# Editing a minibinder against an unannotated Actinomycetota protein

The target is an unannotated protein from Actinomycetota, or possibly one domain of it.

Target sequence: MKKFFALTLVVLSGVVPASSAHAATSGQRNALHSAQAYIAMAGFSKAGLTKQLVYERFSKSEARWAVNHVRVSWNAEAVQSARAYLKMTSFSREGLITQLEYEGFTHSQAVYGVRKAYR

Starting binder sequence: DELEELKKSFFEALRALIKLISFHTKQIAEAFENDPDEIPDLIEKIAEQLEKMLEYIIKLYRKLQAAEQ

Here is the predicted structure of the unmutated complex.
Amino acid sequence: MKKFFALTLVVLSGVVPASSAHAATSGQRNALHSAQAYIAMAGFSKAGLTKQLVYERFSKSEARWAVNHVRVSWNAEAVQSARAYLKMTSFSREGLITQLEYEGFTHSQAVYGVRKAYR
Amino acid sequence: DELEELKKSFFEALRALIKLISFHTKQIAEAFENDPDEIPDLIEKIAEQLEKMLEYIIKLYRKLQAAEQ
């Protein structure tokens, strides 16, 4: 009855177990926390953020899980990235779109980001 | 507050520099295959752009140092 006591104790303490025996792992939660911190500091593409998390030694599956669960607009990230470049140096519109695509933004995200930032 | 904003700006600028260097590396590699005669002009333009980005980053770092005192 160990499982029964553990579940009962959790319920009595006011902590409801996650609705799944598939609750996020410690690694997934830490990857998500790291993803949120990066988004707060700079504009990341989805692909770029995934690579950044793997660089920090999260597994590929943890990184993929985290970037699929982080609450973000990838269009807004593209705007932030485009603005960062324009603060530092001049770009043609097409050159900046190309740079954002090299960062891993989709074409539509890069066009959106440059259109908003180039104002 | 102000210190945290400066740290964010510094990180963002450094990341942008690194990403742009990656783009320029690919740009030169493509020029070697397609139009090697443009490479000297391309390097000159790249050097000017990087110089401006480095000046901005150094300025941010000096502001960050001052804010920590």
């Amino acid at each position: 009855m160990k499982k029964f006591f553990a579940l009962t104790l959790v319920v009595l303490s006011g902590v409801v177990p996650a609705s799944s025996a598939h609750a996020a792992t410690s690694g997934q939660r830490n990857a998500l926390h790291s993803a949120q911190a990066y988004i707060a500091m700079a504009g990341f593409s989805k692909a770029g953020l995934t690579k950044q998390l793997v660089y920090e030694r999260f597994s590929k599956s943890e990184a993929r899980w985290a970037v699929n669960h982080v609450r973000v607009s990838w269009n807004a990230e593209a705007v932030q990235s485009a603005r960062a470049y324009l603060k530092m140096t001049s770009f043609s519109r097409e050159g900046l779109i190309t740079q954002l695509e090299y960062e891993g933004f989709t074409h539509s995200q890069a066009v959106y980001g440059v259109r908003k930032a180039y104002r | 507050d102000e210190l945290e904003e400066l740290k964010k700006s510094f990180f963002e600028a450094l990341r942008a520099l690194i990403k742009l260097i990656s783009f320029h590396t690919k740009q030169i590699a493509e020029a070697f295959e397609n139009d090697p005669d443009e490479i000297p002009d391309l390097i000159e333009k790249i050097a000017e752009q990087l110089e401006k980005m480095l000046e901005y980053i150094i300025k941010l770092y000096r502001k960050l140092q001052a804010a920590e005192q």

Every structure and outcome here reflects a computer model's view of the interface, and none is a laboratory measurement.

## E12->K

Where does the E12->K design stand against the starting binder in predicted binding? Behind it.

E12, on the binder's first helix, lies against the target's A42 and A84 and hydrogen bonds to its Q80. With lysine there, the model cannot place the binder reliably. Lysine reverses the charge and cannot accept a hydrogen bond through its side chain, which may be why it suits this spot poorly. The start remains the working design.

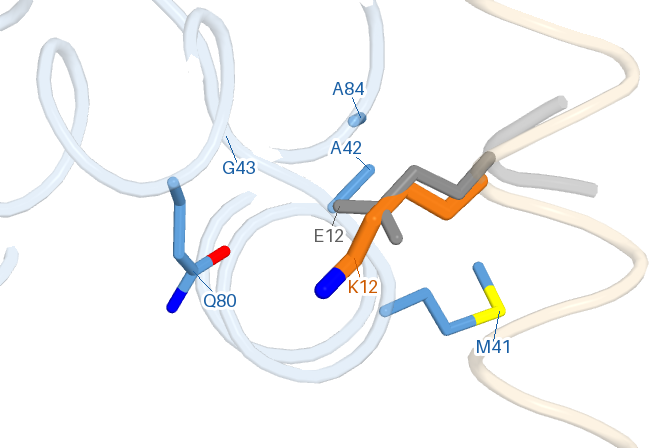
E12->K near target residues A42, Q80 and A84, with the old side chain gray, the new one orange and the target's residues blue. The close-ups each come from a single predicted structure, whose polar contacts are dashed; the discussion ignores those that don't recur across predictions.

## K19->Y

Does K19->Y make the binder less effective in the prediction? No, more effective.

Further along the first helix, K19 touches the target's E103. Tyrosine keeps that contact and also reaches the target's Y102, while the binder's R15 gains a salt bridge with E103. The ring may supply useful surface, or removing lysine's positive charge may leave E103 freer to pair with arginine. K19->Y joins the working design.

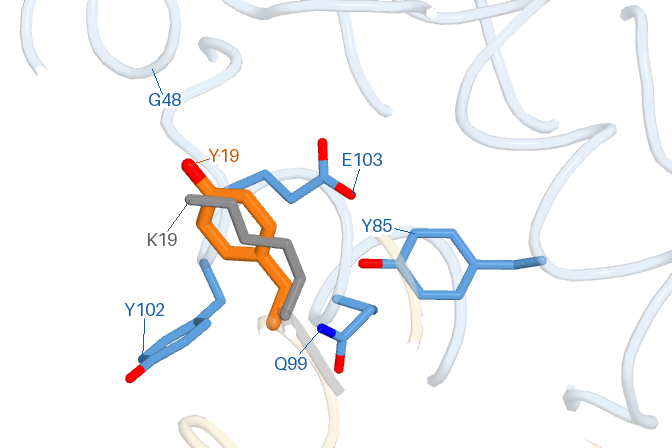
K19->Y beside target residues Q99, Y102 and E103.

## K8->T

True or false: K8->T would boost the binder's predicted affinity. False; it goes down.

Near the start of the first helix, lysine and threonine both touch the target's M41, so the contacts do not explain the loss. We keep K8.

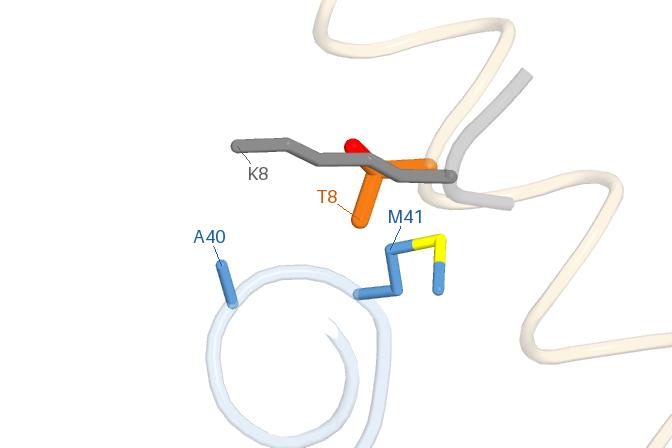
K8->T beside target residues A40 and M41.

## Y19->N/M53->E

Compare the Y19->N/M53->E design with the working design: which is expected to bind more tightly? The working design.

N19 gives up the target's Y102 and E103, instead hydrogen bonding to its Y85 and, through the backbone, to Q99. On the second helix, E53 meets the target's M88 and T89 just as methionine does. Nearby, the binder's L17 and L20 pick up M88 while A13 loses it. A charge beside the nonpolar M88 could be costly, but this pairing cannot separate the edits. Neither is kept.

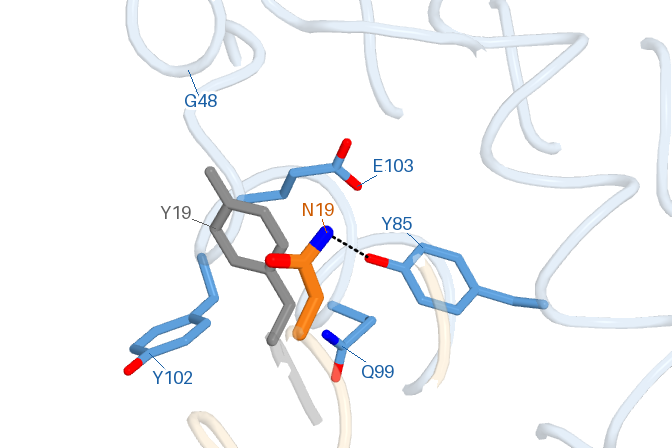
Y19->N near target residues Y85, Q99, Y102 and E103.

## A16->T

With A16->T, is the binder predicted to hold the target as well as before? Yes, and even better.

A16, midway along the first helix, touches only the target's Y85. Threonine reaches A84 and M88 too, suggesting that a little extra bulk fills spare room. Its neighbors adjust: the binder's E12 gains a salt bridge with the target's K87, R15 a hydrogen bond to S81, and Y19 a backbone hydrogen bond to Q99. In this model the binder's Y19 also loses Y102, and L20 loses F91. We carry A16->T forward.

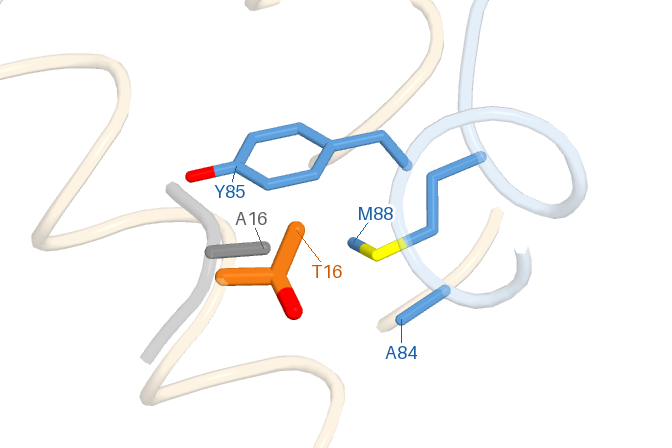
A16->T among target residues A84, Y85 and M88.

## F23->H/F32->N

Where does the F23->H/F32->N design stand against the working design? Ahead, by the prediction.

The binder's F23 rests against the target's T98, Q99 and Y102. Histidine preserves those contacts with a smaller, polar ring and adds a hydrogen bond to Q99. On the second helix, Q49 gains a backbone hydrogen bond to the target's T89. Binder position 32, later in the first helix, has no lasting contact with the target as either residue. Histidine offers the more visible explanation, but the edits arrive together and neither can claim the credit alone. Both enter the working design.

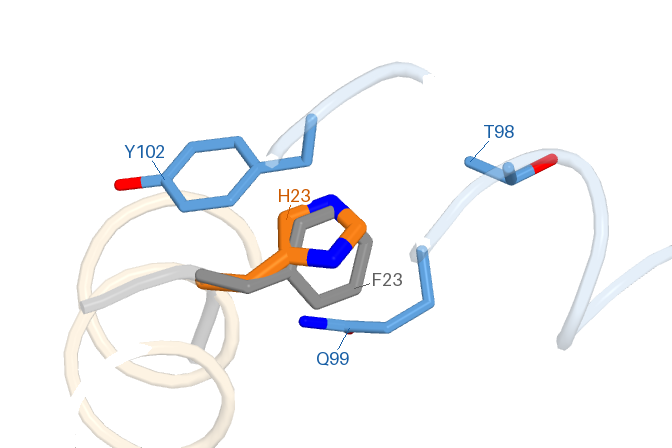
F23->H beside target residues T98, Q99 and Y102.

## K8->T

In this updated binder, does K8->T weaken predicted binding? No, it is about equally effective.

Once again, either side chain touches the target's M41. The edit that hurt earlier is now neutral, so its effect may depend on the rest of the binder, though the contacts do not show how. K8 stays.

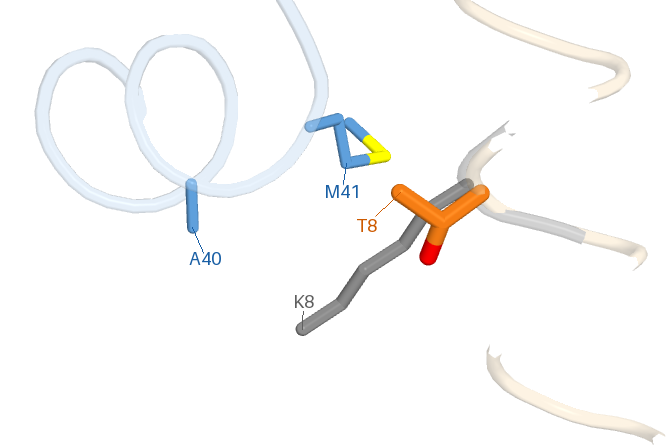
K8->T next to target residues A40 and M41.

## E12->K

True or false: E12->K would now raise the computed affinity. False; it falls sharply.

The binder's E12 by now has a salt bridge with the target's K87, besides its hydrogen bond to Q80 and its contacts with A42 and A84. The lysine design yields no trustworthy placement on the target. Replacing an attraction with two neighboring positive charges plausibly explains why the penalty is larger than before. We keep E12.

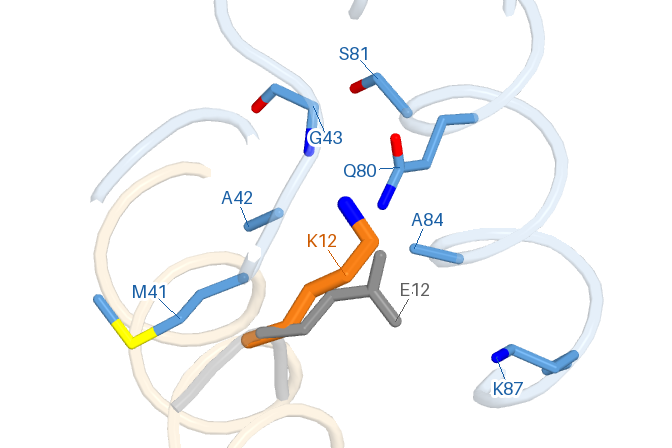
E12->K, laid onto the earlier design's pose, near target residues A42, Q80, A84 and K87.

## E12->K/Q65->F

Which should bind more tightly according to the model, the E12->K/Q65->F design or the working design? The working design, by a wide margin.

The binder's Q65, near the end of the second helix, makes no stable contact with the target. Putting phenylalanine there does not rescue the charge reversal at position 12, and the complex again cannot be modelled with confidence. E12->K alone produces a similarly large drop, so it is the likely cause. Both edits are set aside.

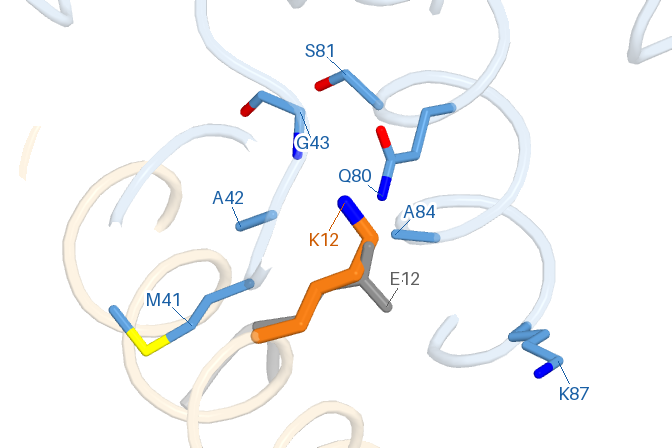
E12->K near target residues A42, Q80, A84 and K87.

## T16->F

Does the T16->F design still hold the target as well in the model? No, far less well.

The binder's T16 nestles against the target's Y85 and M88. With phenylalanine, no dependable binding arrangement emerges. Taken together, alanine, threonine and phenylalanine suggest a space of limited size: a small branched side chain fills it, whereas a large ring probably crowds it. T16 remains.

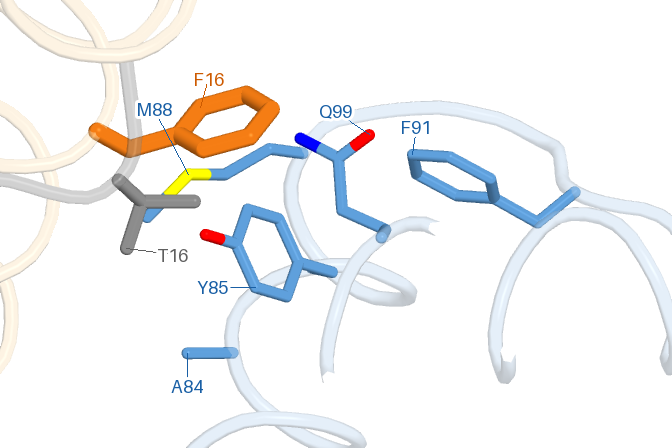
T16->F near target residues A84, Y85, M88 and F91.

## L20->M

How does the L20->M design rank against the working design in predicted binding? About level.

In the working design's current model, L20 on the first helix touches the target's F91. The longer, more flexible methionine also reaches Y85 and Q99, yet the wider reach brings no clear gain. Either nonpolar side chain seems adequate beside this aromatic patch, and we stay with leucine.

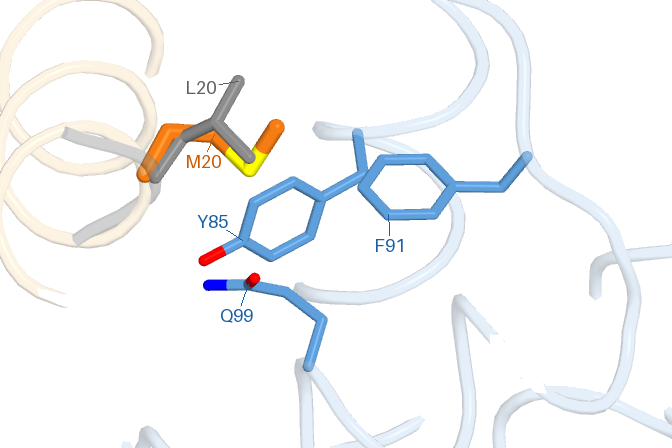
L20->M among target residues Y85, F91 and Q99.

## H23->L

Is H23->L expected to make the binder less effective? Yes, much less.

Leucine still touches the target's Q99 and Y102, but loses T98 and cannot make histidine's hydrogen bond to Q99. Backbone hydrogen bonds also disappear between the binder's S22 and the target's Y102, and between its Q49 and the target's T89, although Q49 still touches T89. Phenylalanine and histidine both reach T98, so a flat ring may fit this surface best, with histidine adding a polar partner for Q99. H23 is retained.

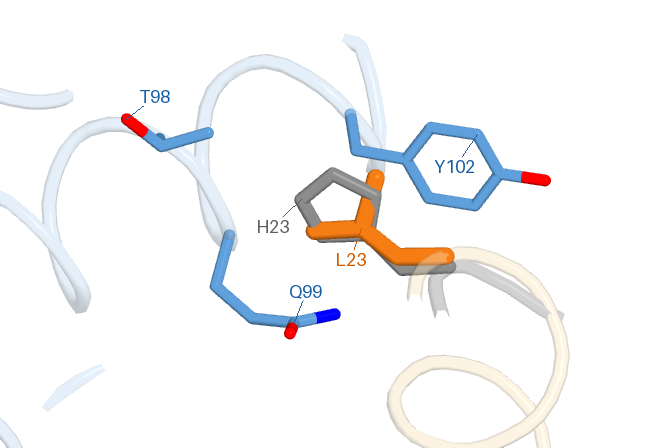
H23->L beside target residues T98, Q99 and Y102.

## K26->V/Y56->F

True or false: K26->V/Y56->F would improve predicted affinity. False; it declines.

On the first helix, V26 touches the target's Y102 as lysine does. On the second, F56 lacks tyrosine's hydroxyl but still lies against the target's K87 and M88. The visible losses are elsewhere: the binder's R15 no longer hydrogen bonds to S81, and Q49 loses its backbone bond to T89. The binder may sit a little differently, but we cannot tell which edit is responsible. Neither goes forward.

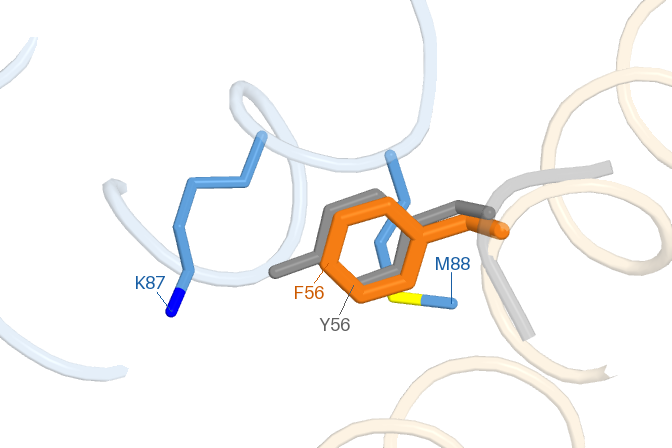
Y56->F beside target residues K87 and M88.

## S22->M

Between the S22->M design and the working design, which has the tighter predicted binding? Neither; they look equivalent.

S22, on the binder's first helix, touches the target's Y102 and hydrogen bonds to it, partly through the backbone. Methionine keeps the contact without those bonds. Perhaps its nonpolar surface against the ring compensates, or perhaps the bonds contribute little. Serine stays.

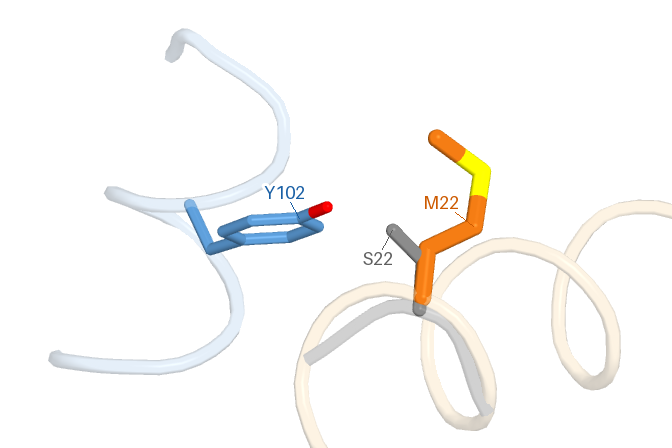
S22->M beside target residue Y102.

## R15->H/Q65->F

After R15->H/Q65->F, is the binder expected to hold on as well as before? Yes, about as well.

The binder's R15 touches the target's F44, hydrogen bonds to the backbone of G43 and to S81, and forms a salt bridge with E103. Histidine loses S81 and E103, but keeps F44 and the G43 bond and adds A42. F65, like glutamine, stays clear of lasting target contact. Elsewhere, the binder's K8 loses M41 and I57 loses M88.

Holding the target's loop at G43 and F44 may matter more than arginine's longer reach, though the second edit leaves that uncertain. The working design is unchanged.

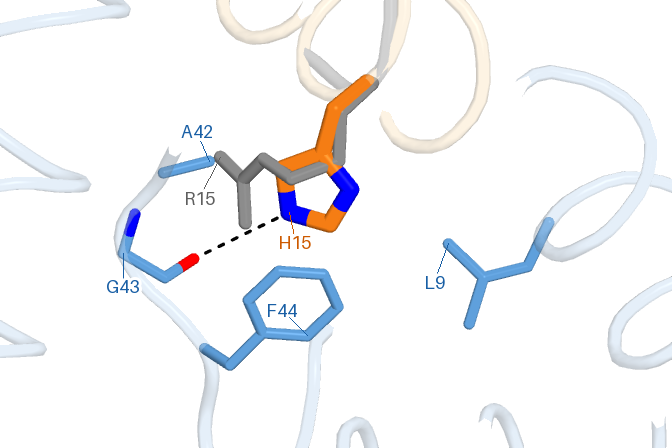
R15->H near target residues A42, G43 and F44, with the old binder laid onto the new pose.

## Y19->N

Where does Y19->N alone leave predicted binding relative to the working design? Roughly level.

Like tyrosine, N19 touches the target's E103 and makes a backbone hydrogen bond to Q99. The binder's R15 loses its links to S81 and E103 without evident cost. So neither the ring nor that salt bridge looks essential now, and the earlier gain from K19->Y may owe something to removing lysine. This also casts suspicion on M53->E in the earlier pair, although the surrounding binder has since changed. We keep Y19.

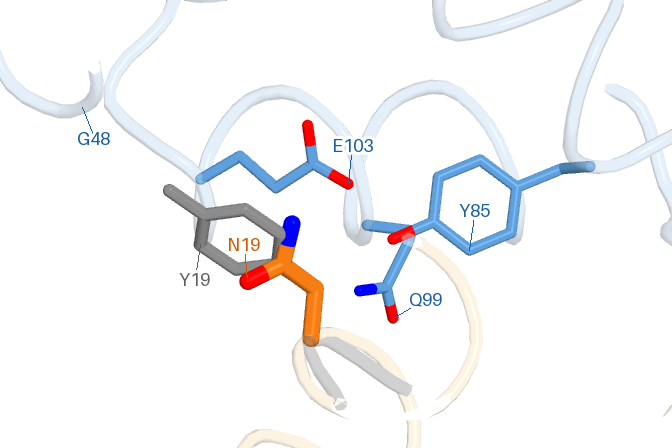
Y19->N near target residues Y85, Q99 and E103.

## R15->T

Does R15->T reduce the binder's predicted effectiveness? Yes, it does.

Threonine retains only the contact with the target's F44. Like histidine, it gives up S81 and E103, but it also loses the hydrogen bond to the G43 backbone, probably because it is too short. That difference points to the loop bond as the valuable one. R15 stays.

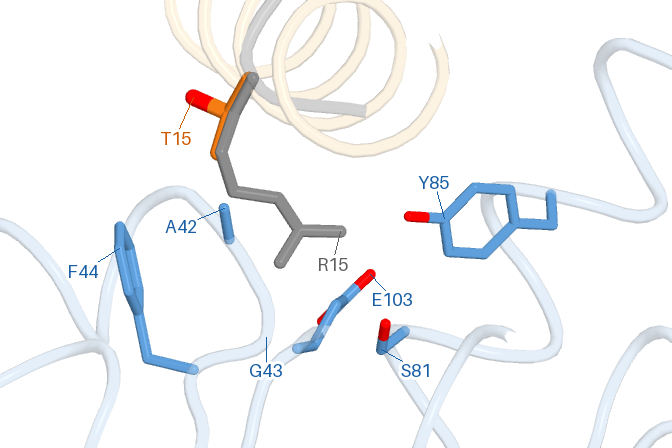
R15->T near target residues G43, F44, S81 and E103.

## The resulting design

The best design overall carries A16->T/K19->Y/F23->H/F32->N. It is predicted to bind far better than the start, and its interface is modelled with confidence.

Final binder sequence: DELEELKKSFFEALRTLIYLISHHTKQIAEANENDPDEIPDLIEKIAEQLEKMLEYIIKLYRKLQAAEQ

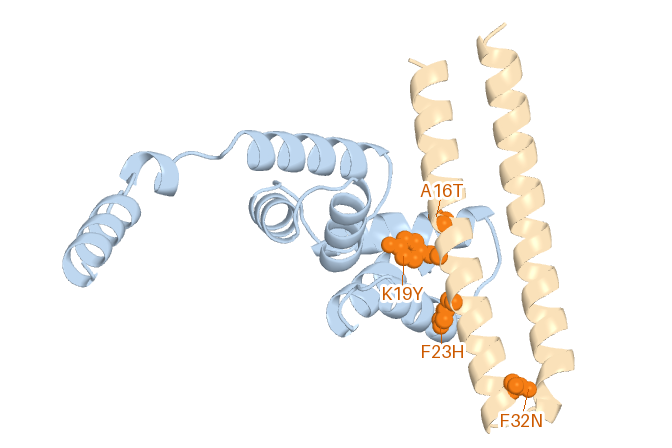
The whole final complex, with the target pale blue, the binder pale orange and the side chains that differ from the start as orange spheres.

## What does this target want from a binder?

The predictions favor a first helix anchored at binder positions 12, 15, 16 and 23. They favor glutamate at 12, facing the target's Q80 and K87, and a side chain at 15 able to hydrogen bond to the G43 backbone, such as arginine or apparently histidine. At 16 they favor threonine's modest bulk against Y85 and M88. At 23 they favor a ring against T98, Q99 and Y102, with histidine also bonding to Q99.

Other binder positions appear more forgiving: tyrosine or asparagine at 19, leucine or methionine at 20, and serine or methionine at 22. Lysine is the safer choice at 8. The unedited F11 covers the target's Y38, M41, A42 and F44. On the second helix, M53, Y56 and I57 gather around the target's M88, while Q49 and K52 make polar contacts with the loop at T89 and S90, though none of these is tested alone.

The predictions argue most strongly against lysine at binder position 12, a large ring at 16 and leucine at 23. They also disfavor a short side chain such as threonine at 15 and, more tentatively, a negative charge at 53.